A lone tyrosine, on a strand beside a largely hydrophobic stretch of helices, marks this site on the cell division protein ZapA from Synergistota.

Target sequence: MQGEVRRVNVLVGKKTYSILTRLDEQKFKAVLSIVKEAVESVESSVDQEQRLLLGCLKMAYKIEEVTRKLEEALKERA

Starting minibinder, 79 residues: EEEEEELEELASSLGGEDAAKFFRKKLRKMVKNVLEFILKHIKKGDSSSSEKLISKIINFVDGAMNILEAIFKYIKKNS

Structure prediction before any mutation:
């Protein structure tokens, strides 16, 4: 369940961003952790915005992989 | 906005293979939208609006998690 809009400062890679969110604290922490991990897996010498792009591509690849596995589970109809 | 509940309702009326296609299409659309947004931002070279980029990525991950949870619930209900 989301709540009121709040402003949060987040460090992603080597930049801090001030963003607005309605996600509850638990969900926001989980989401941010995923984003940070993906972006930080890209070398810090890479331009920050390109790190964001590459991190997002990595997450998209993993989501596609998980989705494919779940689709296989769905095909297990009796 | 009609989130997880709407997704579950639509999927529950489908067989497993059709439900899988439905969820995959939703996720691929979300991936396409966020990547296009990022690429457009980089192409313009405007670093002063990077907060929008981070917000878009966060919303993408949240939305993807909601869809994956809907798939998981559907599988549990049908197994």
């Amino acid at each position: 369940m989301q709540g009121e809009v709040r402003r949060v400062n987040v460090l992603v890679g080597k930049k801090t961003y001030s963003i607005l969110t309605r996600l509850d604290e638990q969900k926001f922490k989980a989401v941010l952790s995923i984003v940070k991990e993906a972006v930080e897996s890209v070398e810090s010498s890479v331009d920050q915005e390109q790190r964001l792009l590459l991190g997002c591509l990595k997450m998209a690849y993993k989501i596609e992989e998980v989705t494919r596995k779940l689709e296989e589970a769905l095909k297990e109809r009796a | 906005e009609e989130e997880e509940e709407e997704l579950e309702e639509l999927a529950s009326s489908l067989g497993g293979e059709d439900a899988a296609k439905f969820f995959r299409k939703k996720l691929r659309k979300m991936v396409k939208n966020v990547l296009e947004f990022i690429l457009k931002h980089i192409k313009k070279g405007d670093s002063s609006s990077s907060e929008k980029l981070i917000s878009k990525i966060i919303n993408f991950v949240d939305g993807a998690m909601n869809i994956l949870e809907a798939i998981f619930k559907y599988i549990k209900k049908n197994s």

All structures and binding effects here are computed, so experiments might show otherwise. Each mutant is made from the reference, the best design so far, and compared with it. Residues belong to the binder unless marked as the target's.

## Mutant 1

What do L27S, I42H, S50F and I54Y do to the starting design?

Prediction: They greatly diminish predicted binding. Originally, L27 rests against target I63 and T67, I42 against target E49 and L53, and I54 among target V12, Y17, I19 and L52, while S50 hydrogen-bonds to target E49. The mutant cannot be placed reliably, so lost hydrophobic contact and aromatic crowding are only possible causes.

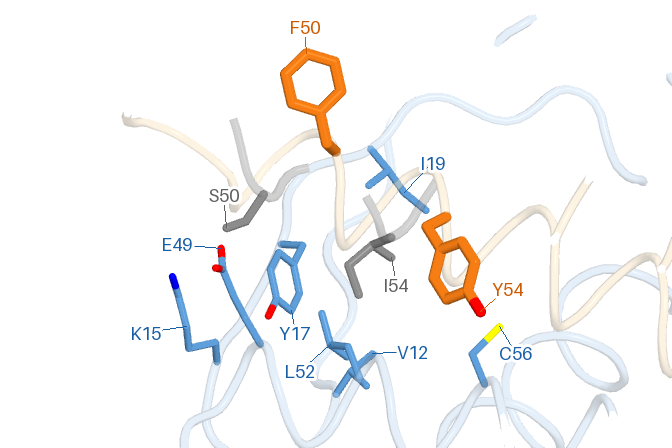
I54Y and S50F laid onto the earlier pose near target V12, Y17 and E49, with old side chains gray, new ones orange and target residues blue. Dashes in these pictures mark polar contacts in a single prediction; only those that persist from model to model count as bonds in the text.

## Mutant 2

How do E51N and I71A, both in helix 3, fare?

Prediction: This is a better predicted binder and becomes the reference. E51 lies along target Y17, S18 and I19, whereas N51 hydrogen-bonds to the backbone of target S18. A short amide plausibly suits the exposed strand, though A71, which nearly lets go of target L70, may also contribute.

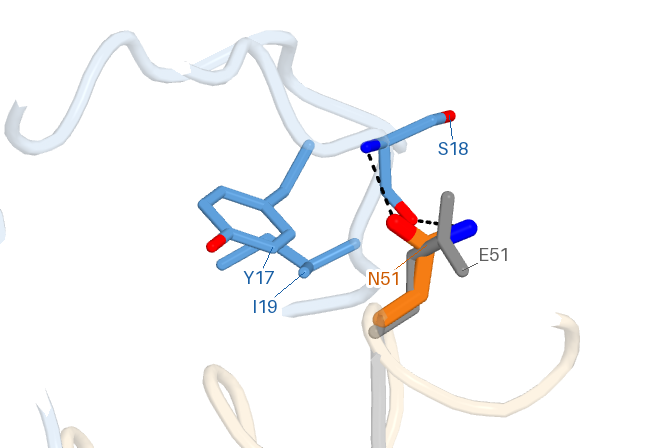
E51N beside target Y17, S18 and I19.

## Mutant 3

What follows from E1D, N51Q, I57L and D62A?

Prediction: Modelled affinity is about the same, and the reference stays. Q51 preserves the backbone bond to target S18, and L57 still meets target V35 and C56. A62 trades a salt bridge with target K27 for contact with target V31, while D1 picks up that lysine, perhaps compensating.

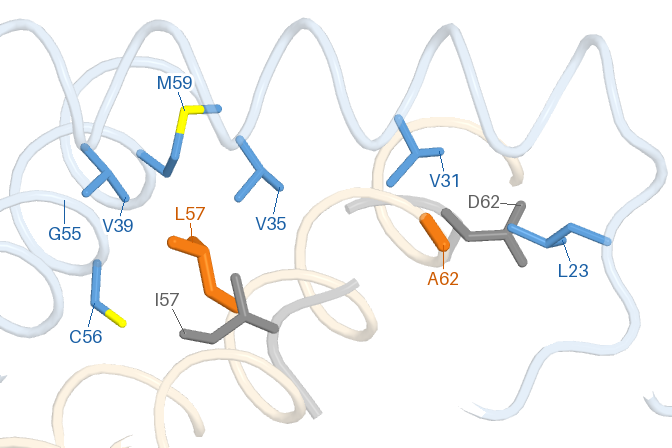
I57L and D62A with target L23, V31, V35 and C56.

## Mutant 4

How does the interface respond to L27W, V61L and F72V?

Prediction: Computed affinity decreases sharply. W27 reaches beyond target I63 to target A60, E64 and T67, but L61 loses target V35 and V72 leaves target L70. Extra bulk in the middle of the interface may disturb the fit despite the added contacts.

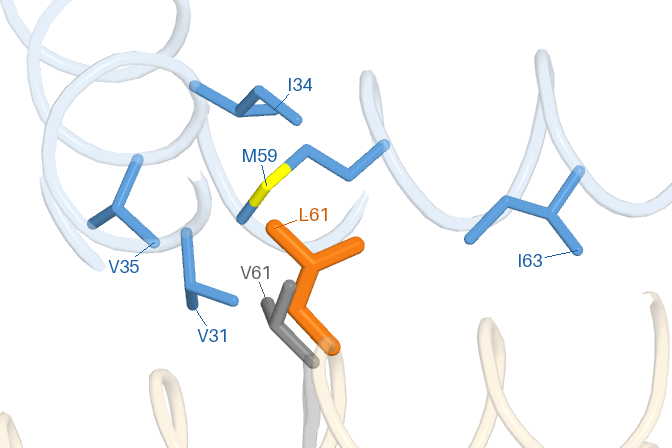
V61L among target V31, I34, V35 and M59.

## Mutant 5

Where do L35V, L39V, M65F and A71I lead?

Prediction: The mutant underperforms in silico. V35 keeps target L57 but loses target C56, V39 still meets target L53, and F65 gives up target K27. Restoring I71 recovers contact with target L70 without rescuing the set. The shorter helix 2 side chains may fit less snugly.

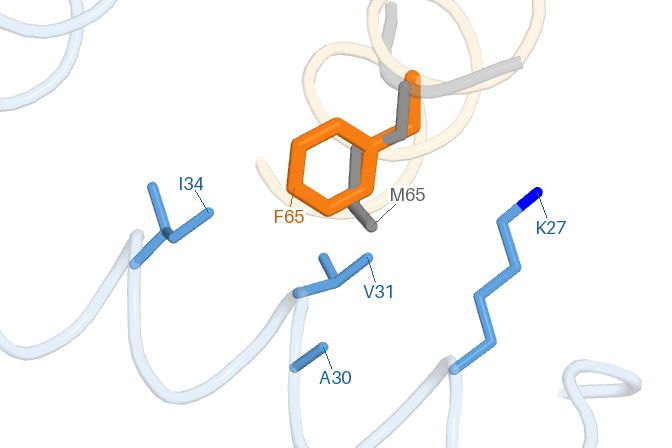
M65F near target K27, V31 and I34.

## Mutant 6

What happens with S47A and S50Y, early in helix 3?

Prediction: The pair is predicted to diminish binding. Position 47 has no lasting contact either way. Y50 stays against target Y17 and E49, but the hydrogen bonds from S50 and H41 to that glutamate disappear, suggesting that a large ring fits this polar spot poorly.

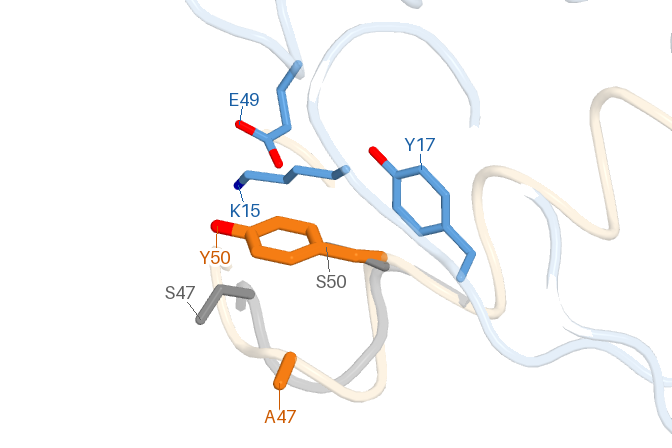
S50Y and S47A with target K15, Y17 and E49.

## Mutant 7

How do E17Q, V31I, L35V and L68A compare with the reference?

Prediction: They give a poorer predicted binder. I31 shifts from target A60 to target I63 and E64, and position 17 stays peripheral. V35 loses target C56 and only grazes target L57, while A68 gives up light contact with target V66 and L70. Trimming these leucines is a plausible cost.

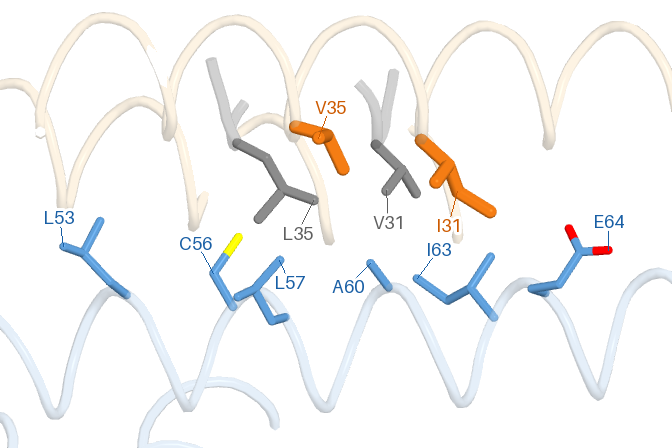
V31I and L35V facing target C56, L57, A60, I63 and E64.

## Mutant 8

What is the effect of L27M and Y74W?

Prediction: Modelled affinity increases, and both mutations are carried forward. M27 keeps target I63 and adds target T67, while W74 covers target L74 as the tyrosine does. R24 gains a salt bridge to target E64, although V31 and L35 lose contacts. Flexible methionine, the broader ring or both may fit the target helix better.

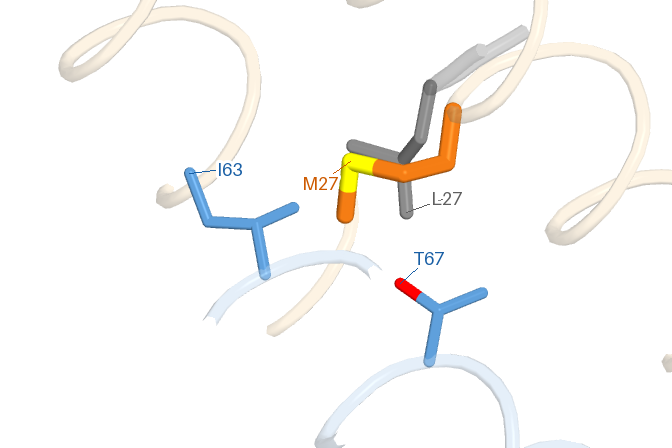
L27M against target I63 and T67.

## Mutant 9

What do E17Y and H41L change in helix 2?

Prediction: This is a far poorer predicted binder. Y17 settles against target E71 and K75, where the glutamate hardly engages, but L41 cannot hydrogen-bond to target E49. A20, M27 and L68 also lose contacts, so the cost may reflect a wider shift in fit.

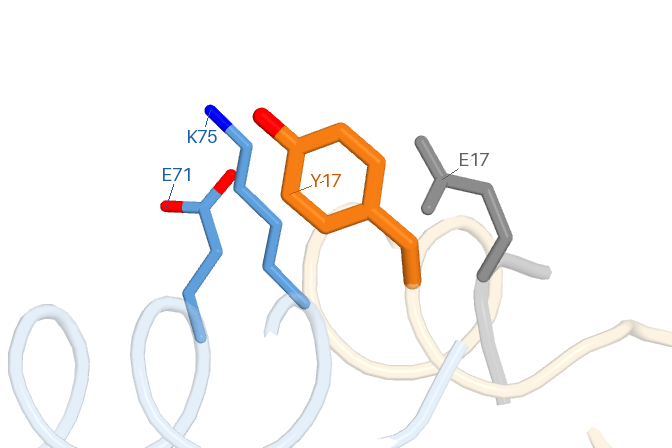
E17Y beside target E71 and K75.

## Mutant 10

How do the aromatic mutations V31Y and N66F perform?

Prediction: They underperform badly in silico. Y31 presses on target A60, which the valine only brushes, and F66 forfeits the hydrogen bond to target K27 without finding another partner. M27 also loses target T67. Either crowding or the missing polar contact could be responsible.

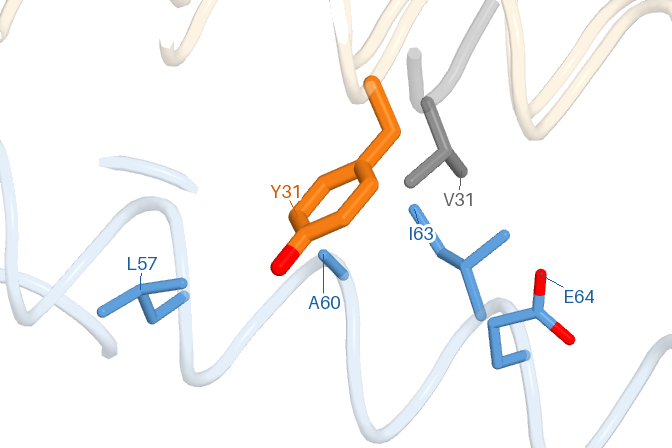
V31Y near target L57, A60, I63 and E64.

## Mutant 11

What comes of I54L, S55Q and D62A?

Prediction: They are predicted to boost binding, and the mutant becomes the reference. L54 adds target I19 and L52 to its contacts with target V12 and Y17. Where serine just grazes target I19, Q55 lies against it and hydrogen-bonds to the backbone of target L20. E69 replaces D62 as the salt-bridge partner of target K27. A closer hold on the strand seems the likeliest benefit.

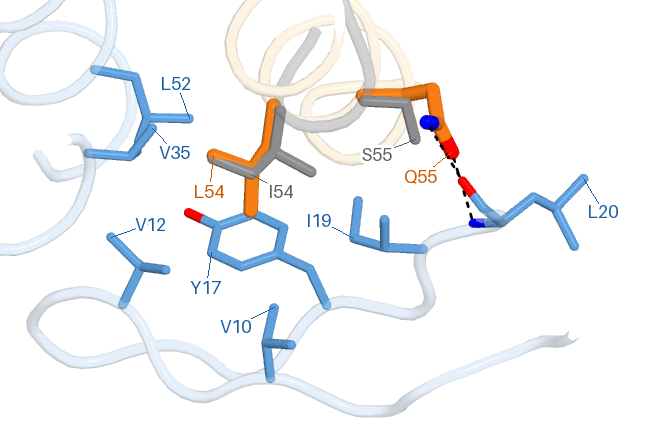
I54L and S55Q with target V12, Y17, I19, L20 and L52.

## Mutant 12

Do E17D, A20K, S47H and Q55M alter the picture?

Prediction: Expected affinity decreases. M55 retains contact with target I19 and L20 but cannot make glutamine's backbone bond, and L54 and I58 lose contacts nearby. K20 bonds to the backbone of target L74 but leaves target E71, while positions 17 and 47 remain marginal. A looser hold on the strand may explain the result.

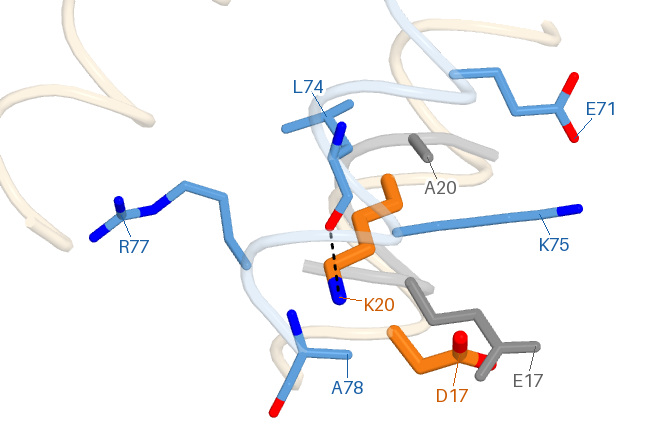
A20K and E17D near target E71, L74 and K75.

## Mutant 13

What results from E9K, V31I, L53I and I75L?

Prediction: The mutant outperforms the reference in silico and replaces it. I31 sits more firmly on target A60, and L75 adds target A73 alongside target L74. I53 keeps target L52 but releases target L53, which L39 now meets, and K9 makes no stable contact. Small hydrophobic adjustments may outweigh the loss of the H41 bond to target E49.

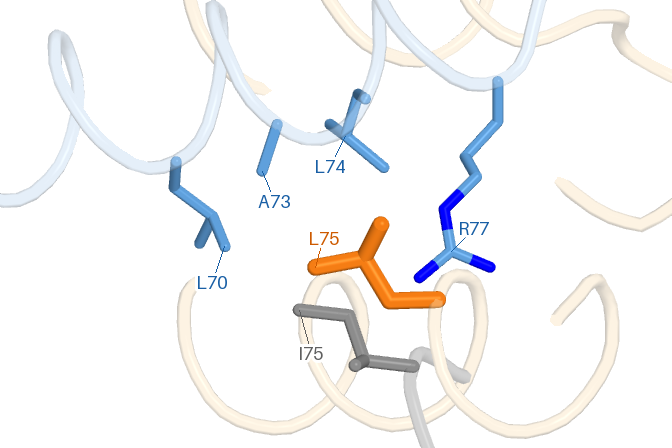
I75L with target L70, A73, L74 and R77.

## Mutant 14

How do M30L, K40R and I57L turn out?

Prediction: Computed binding is essentially unchanged, so none is kept. Positions 30 and 40 stay out of the interface, and L57 meets target V35, L52 and C56 just as isoleucine does, suggesting that this pocket accepts either isomer.

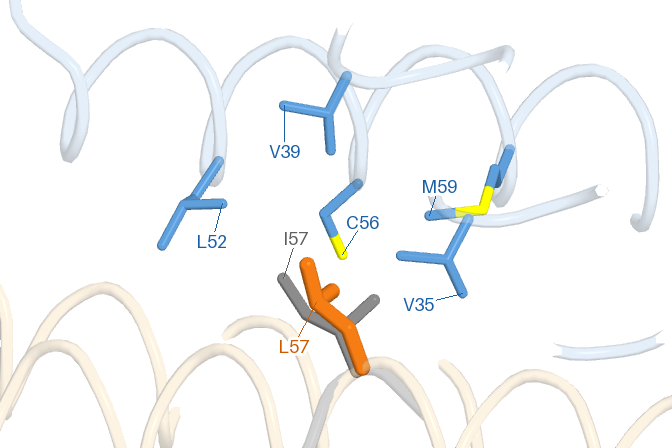
I57L among target V35, L52 and C56.

## Mutant 15

What about I38V, M65Q and F72K?

Prediction: The mutant roughly matches the reference in silico and is set aside. V38 keeps target L53 but loses target C56, and Q65 engages as lightly as methionine. K72 maintains contact with target L70, presumably through the hydrocarbon part of its side chain.

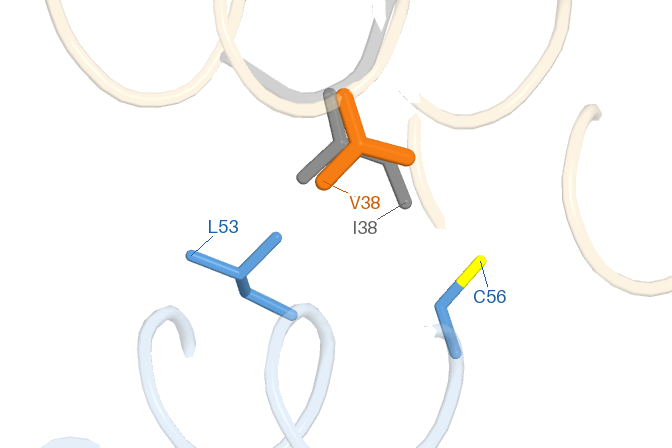
I38V beside target L53 and C56.

## Mutant 16

What happens when I57L is paired with F23Y?

Prediction: Modelled affinity decreases, and the reference stands. F23 rests on target L74, which Y23 scarcely reaches, and L57 loses target L52. Since I57L also appears in two neutral mutants, suspicion falls on the added hydroxyl, though its effect is not isolated.

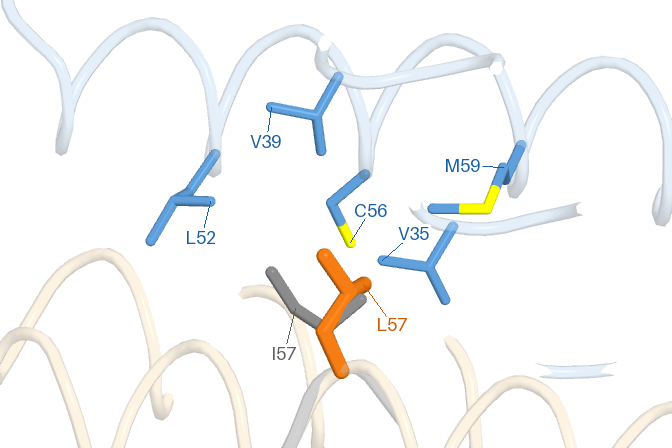
I57L with target V35, L52, C56 and M59.

## What this target wants

The best design is mutant 13, a far better predicted binder than the start. It carries E9K, L27M, V31I, E51N, L53I, I54L, S55Q, D62A, I71A, Y74W and I75L.

Final sequence: EEEEEELEKLASSLGGEDAAKFFRKKMRKMIKNVLEFILKHIKKGDSSSSNKILQKIINFVAGAMNILEAAFKWLKKNS

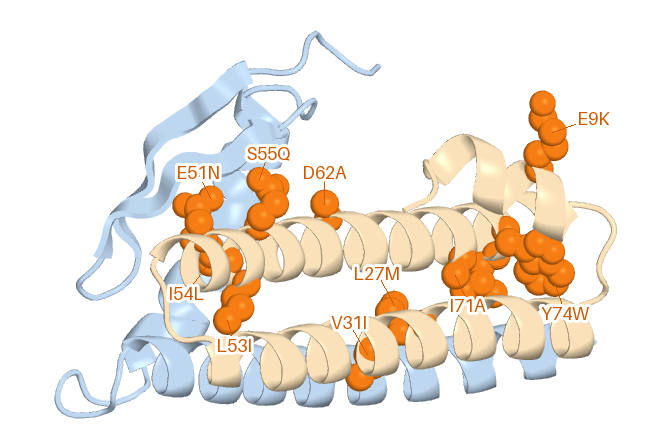
The final complex, with the target pale blue, the binder pale orange and side chains that differ from the start as orange spheres.

Because mutations come in groups, preferences at single positions are inferences. Around target Y17, the predictions favor amides at 51 and 55 that bond to the backbone of target S18 and L20, with leucine at 54 and a small residue at 50.

Along the target helices, they favor closely fitted hydrophobic side chains: methionine at 27 for target I63 and T67, isoleucine at 31 for target A60, and leucine at 35 for target L57. I57, F60 and V61 fill the middle, while F23, W74 and L75 gather around target L74. At the polar edges, R24 pairs with target E64 and E71, and N66 and E69 with target K27.

The predictions tolerate leucine at 57, valine at 38, glutamine at 65 and lysine at 72. They disfavor combinations that put aromatic rings at 27, 31, 50 or 54, enlarge V61, shorten L35, or replace the amides at 55 and 66 with nonpolar side chains.